# Minibinder design review: L-2-amino-thiazoline-4-carboxylic acid hydrolase

The target is L-2-amino-thiazoline-4-carboxylic acid hydrolase from Desulfovibrionaceae.

Target sequence: MSEETLRKELYAANENRAILYKLIFDAMVDEFGLEKAKEVMKKGIYKRGEQIGENFKQFAPANFSGLRDAFLGGIPDDTKMFAPTVTKCDAEGLDIEFDNCPLKNAWLKMGLSDEECATLCEVAGIIDFGTFQGAGFDFQMTALPEGSKEKCYLKIRSK

Starting binder sequence: NLRIERQLEKLINDLFQHLMEATQAFHDRDVKAYRKAHANLQDVSIRNVQFFAQVAKELAERAAQ

All structures and effects on binding are computed predictions, untested by experiment.

## 1. Y34→F

Y34→F, in binder helix 2: predicted binding deteriorates versus the working design, here the starting sequence. Tyrosine hydrogen-bonds to the backbone of target L6 and L10. Phenylalanine rests against target L6, E9 and L10 but lacks the hydroxyl, which probably explains the loss. Contacts with target Y21 and I52 also disappear, and Y34 stays.

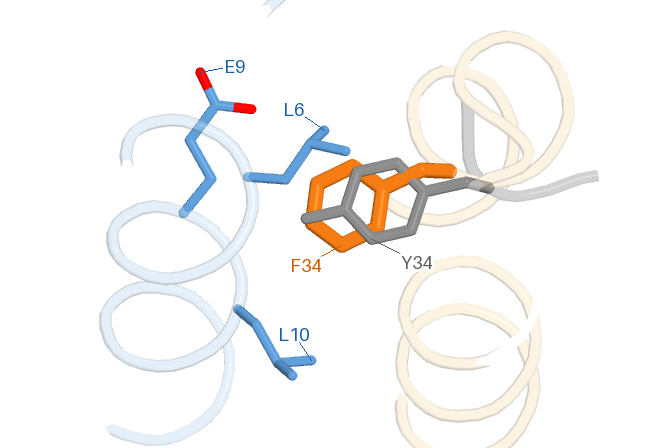
Y34→F, with the old side chain gray, the new one orange, and target L6, E9 and L10 blue. These views use one predicted model apiece and draw its polar contacts as dashes; a bond that most other predictions lack is treated as absent in the text.

## 2. E5→V

Introduced into the working design, E5→V produces a loss in predicted binding. Either side chain touches target V40 from early in helix 1, so the contacts do not explain the result. Valine's weaker preference for helices may contribute. E5 stays.

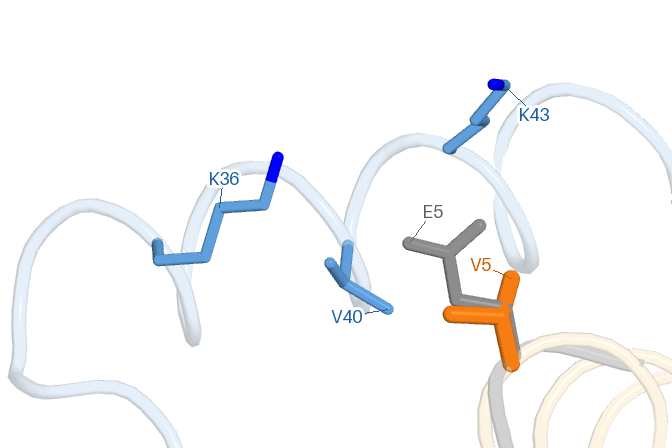
E5→V beside target K36, V40 and K43.

## 3. L19→Q

Modeled binding after L19→Q deteriorates sharply. Leucine, midway along helix 1, lies against target A13, N14 and R17. Glutamine hydrogen-bonds to target R17 and the A13 backbone, while binder I4 and L15 lose some packing. The new bonds apparently cannot repay the cost of burying a polar amide, and L19 is retained.

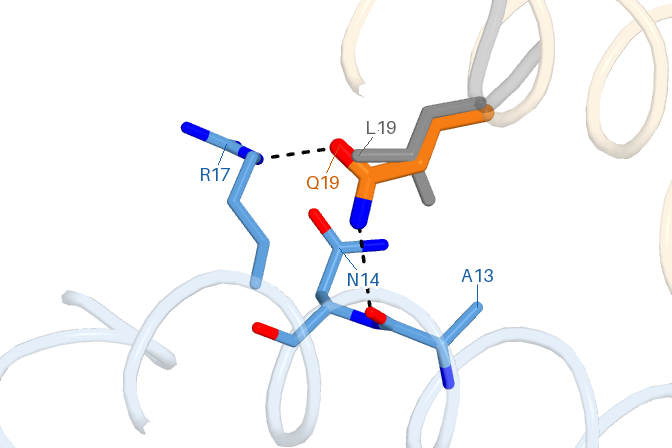
L19→Q with target A13, N14 and R17.

## 4. T23→Y

The T23→Y candidate's predicted affinity decreases greatly. In helix 1, threonine meets P76 on a target loop. Tyrosine keeps that contact, reaches target L10 and hydrogen-bonds to target N14, but binder I4, M-free stretch aside, loses packing, as do binder L8 and L15. The large ring may push the helix out of position. T23 stays.

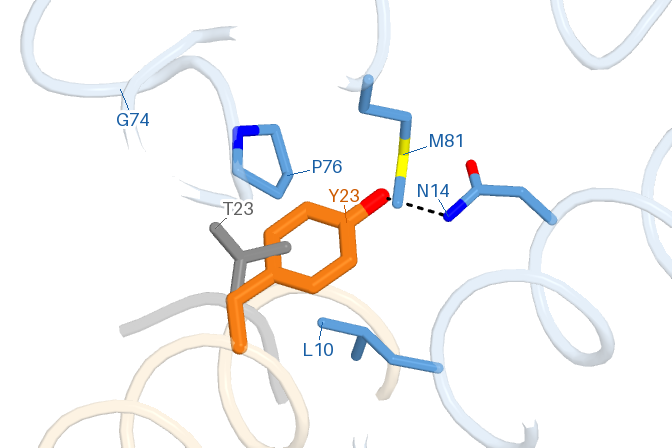
T23→Y among target L10, N14, G74, P76 and M81.

## 5. T23→L

T23→L: expected binding deteriorates severely versus the working design. The candidate cannot be placed reliably on the target, so its contacts are unknown. Together with tyrosine, it suggests that the site beside target P76 tolerates larger side chains poorly. The mutation is dropped.

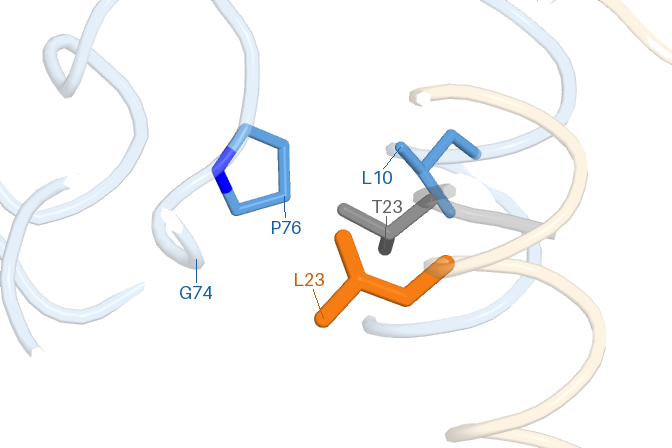
T23→L near target L10, G74 and P76.

## 6. L8→M

Introduced into the working design, L8→M produces a large gain in predicted binding. From helix 1, leucine sits on a hydrophobic patch of target I24, M28, V40 and M41. Methionine keeps these partners except I24. Nearby contacts with target F32 and G44 pass to different binder residues, and binder N48 gains a hydrogen bond to the target L20 backbone. A flexible, unbranched chain may let the helices settle more comfortably. This candidate becomes the working design.

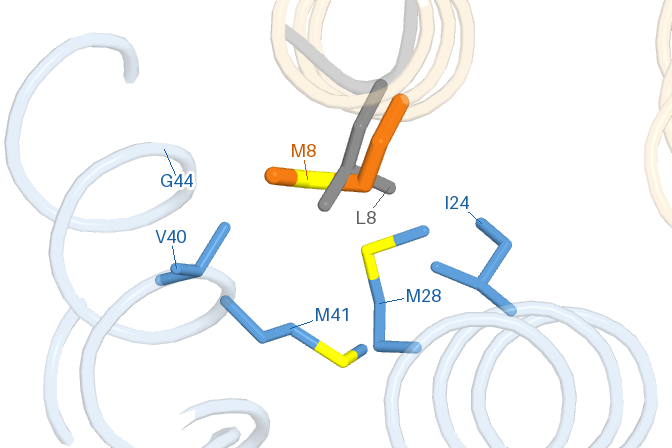
L8→M with target I24, M28, V40, M41 and G44.

## 7. F52→K

Computed binding after F52→K improves. In the working design, this helix 2 phenylalanine lies against target D26 and A27, whereas lysine contacts target L23 and A27. Its hydrocarbon stem plausibly preserves packing while its charge suits nearby target D26 and D30, although no salt bridge appears. K52 is carried forward with M8.

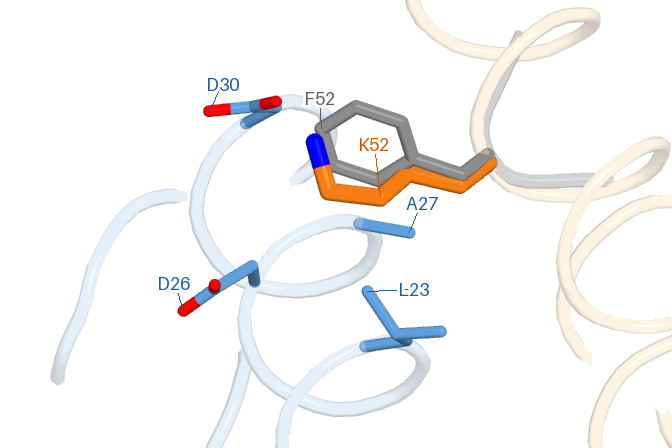
F52→K beside target L23, D26, A27 and D30.

## 8. E5→R

The E5→R candidate's predicted affinity is maintained. Glutamate touches target F32 and V40, and arginine keeps only V40. Tolerance of a reversed charge suggests that valine's earlier cost comes from shape or helix preference, since glutamate and arginine are both long and at home in helices. E5 stays.

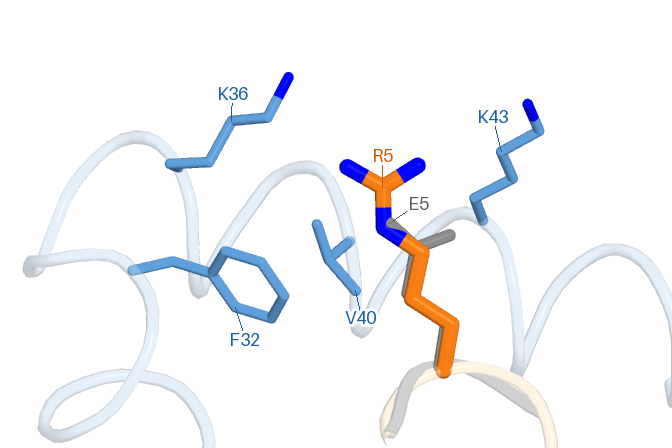
E5→R with target F32, K36, V40 and K43.

## 9. F26→E

F26→E: modeled binding deteriorates steeply versus the working design. Near the end of helix 1, phenylalanine spans target E3, L6, R7 and L10. The glutamate candidate yields no trustworthy complex, so any explanation is tentative. It removes the ring and may put a negative charge near target E3 and D77. F26 is retained.

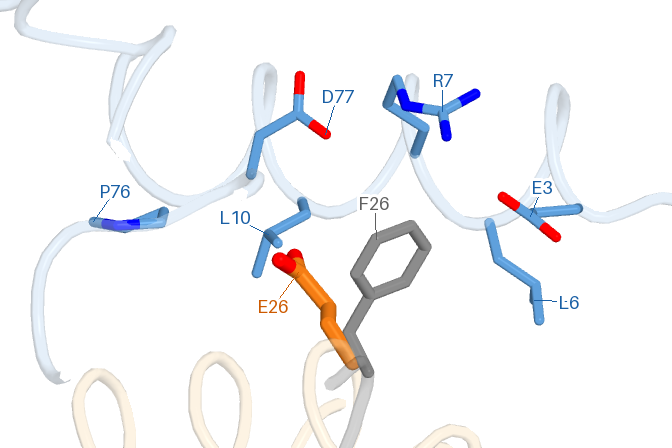
F26→E laid onto the earlier design's pose, with target E3, L6, R7, L10, P76 and D77.

## 10. T23→V

Introduced into the working design, T23→V produces a large loss in expected binding. Valine still touches target P76, while binder H38 and S45 lose packing against target E9 and L20, respectively. Valine is about threonine's size, so bulk alone cannot explain this position. Every replacement tried removes the hydroxyl close to the backbone, which may matter even though it shows no hydrogen bond to the target. T23 stays.

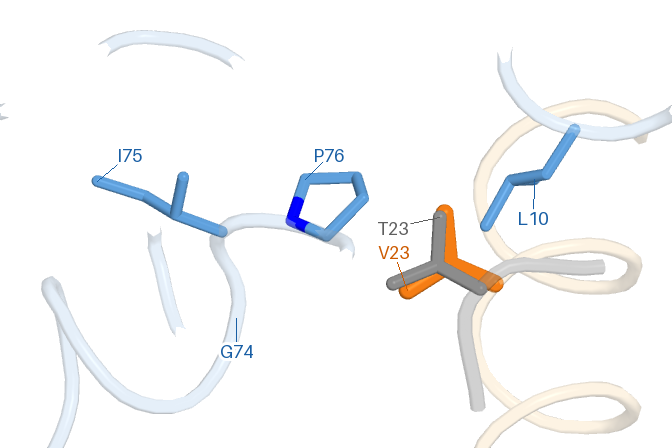
T23→V beside target L10, G74, I75 and P76.

## 11. R35→D

Predicted binding after R35→D deteriorates. The helix 2 arginine forms a salt bridge with target E9, whereas aspartate only grazes target M1. Binder Y34 also loses its hydrogen bond to the target L6 backbone. An acid near target E9 probably unsettles this region, and R35 is retained.

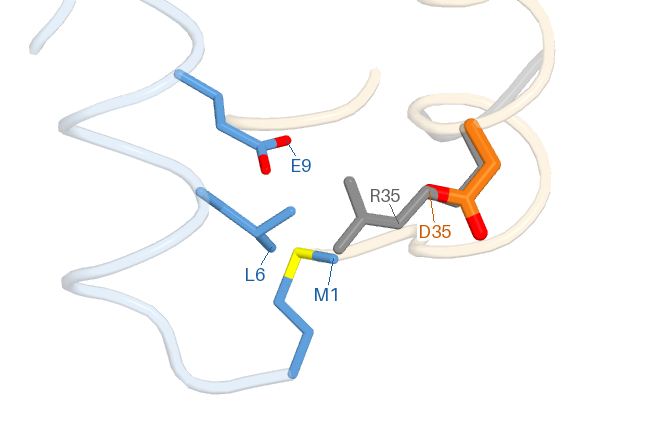
R35→D with target M1, L6 and E9.

## 12. E9→P

The E9→P candidate's computed affinity decreases sharply. Binder E9 lies against target G44 and forms a salt bridge with target K47. With proline, no dependable binding arrangement emerges. Proline removes both the charge and a backbone hydrogen-bond donor, so it likely distorts helix 1. The mutation is dropped.

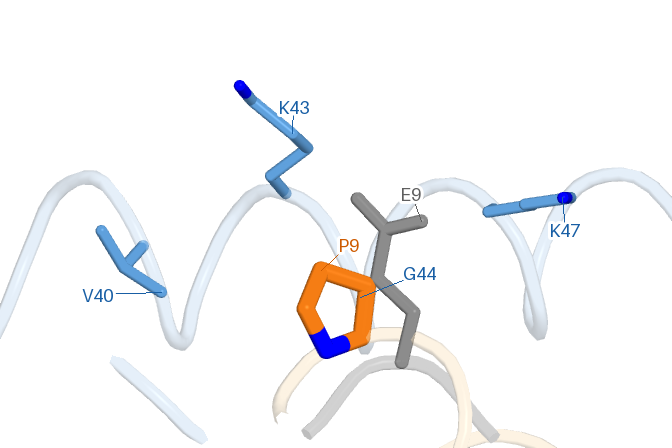
E9→P near target V40, K43, G44 and K47.

## 13. N48→V

N48→V: predicted binding improves over the working design. In helix 2, asparagine touches target L20 and I24 and hydrogen-bonds to the L20 backbone. Valine gives up that bond and extends the packing to target L23, suggesting that this hydrophobic surface prefers a nonpolar partner. Binder E5 also trades contact with target F32 for a salt bridge with target K43. V48 joins M8 and K52 in the working design.

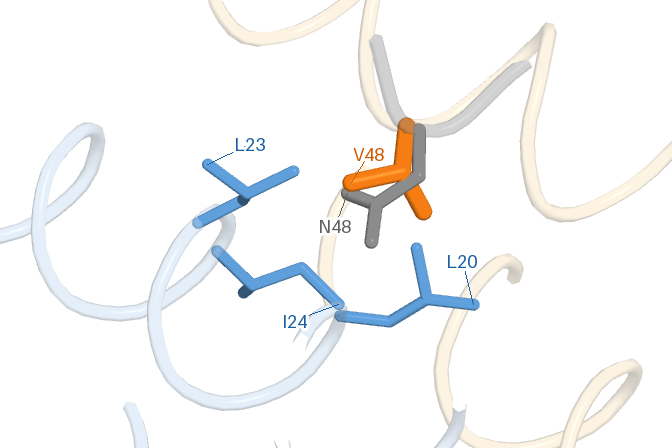
N48→V with target L20, L23 and I24.

## 14. A22→L

Introduced into the working design, A22→L produces no net change in modeled binding. Alanine scarcely reaches target L10 from helix 1, and leucine makes fuller contact. That gain may be offset as binder L15 loses target R17 and binder H38 loses target E9. A22 stays.

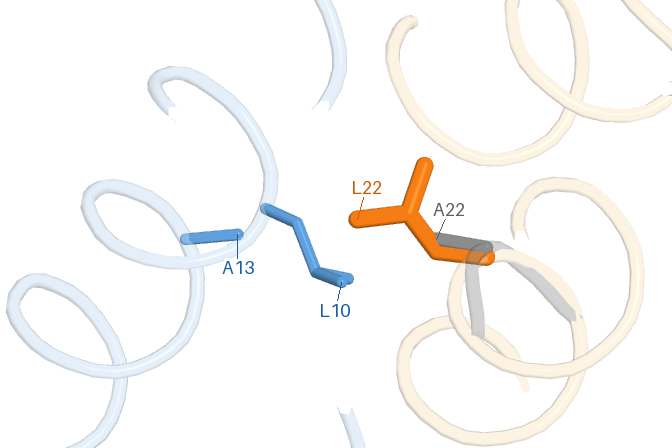
A22→L beside target L10 and A13.

## 15. S45→Q

Expected binding after S45→Q remains comparable. Both helix 2 side chains hydrogen-bond to target N16 and touch target L20, so they appear to do the same job. Elsewhere, binder R35 regains its salt bridge with target E9, while binder F16 loses target R17. S45 is retained.

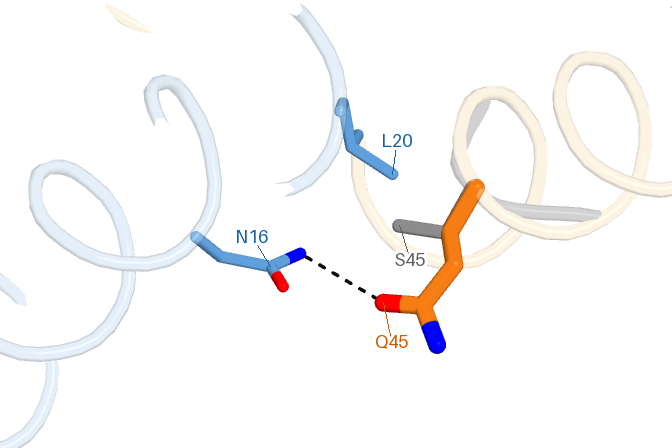
S45→Q with target N16 and L20.

## 16. F26→Q

The F26→Q candidate's predicted affinity is maintained. Glutamine keeps target L10, gives up target E3, L6 and R7, and hydrogen-bonds to the target D77 backbone, perhaps in compensation. The ring therefore seems replaceable, which points to charge as the likelier problem with the similarly shaped glutamate. F26 stays.

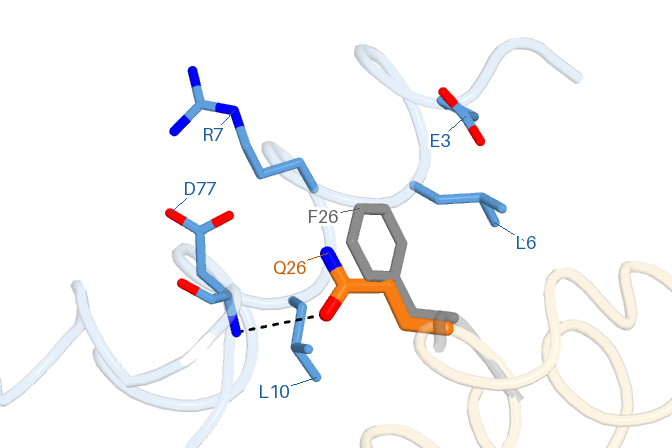
F26→Q among target E3, L6, R7, L10 and D77.

## 17. E9→Y

E9→Y: computed binding holds steady versus the working design. Tyrosine preserves packing with target G44 and K47, and exchanges the K47 salt bridge for a hydrogen bond to target Q51. The charge thus appears dispensable, supporting a backbone explanation for proline's effect. Binder E9 stays.

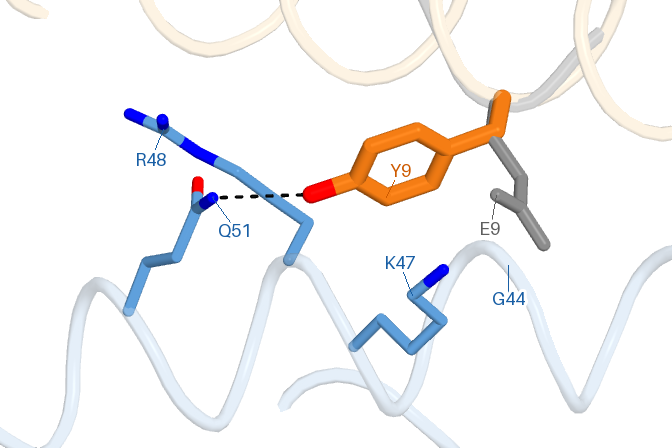
E9→Y with target G44, K47, R48 and Q51.

## What this target wants from a binder

The best design combines L8→M, F52→K and N48→V. It has a confidently modeled interface and is predicted to bind far better than the start.

Final sequence: NLRIERQMEKLINDLFQHLMEATQAFHDRDVKAYRKAHANLQDVSIRVVQFKAQVAKELAERAAQ

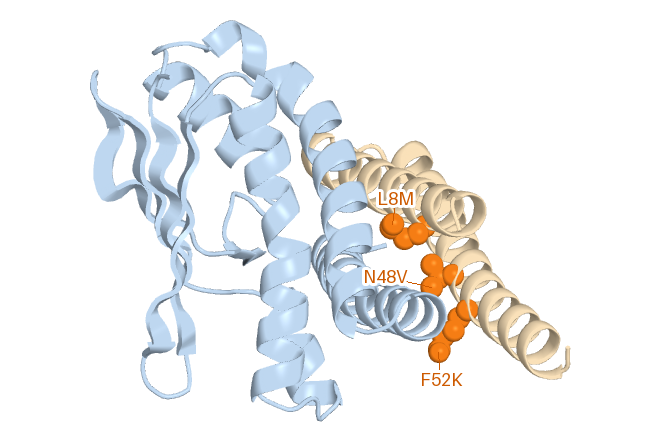
The final complex, with the target pale blue, the binder pale orange and the side chains that differ from the start as orange spheres.

The predictions favor nonpolar packing from both binder helices: flexible M8 against target M28, V40 and M41, L19 against target A13, N14 and R17, and compact V48 against target L20, L23 and I24. Binder L15 and F16 also lie against target R17 and Y21, but their roles are untested.

Around this core, the predictions favor threonine at binder position 23, tyrosine's hydroxyl at 34, arginine over aspartate at 35, and lysine over phenylalanine at 52. Arginine at 5, tyrosine at 9, leucine at 22 and glutamine at 26 or 45 are each tolerated without predicted gain.

They disfavor valine at binder position 5, proline at 9, glutamine at 19, acids at 26 or 35, and every tested replacement of T23. Added contacts with the target are no guarantee of better predicted binding, especially when packing is lost elsewhere.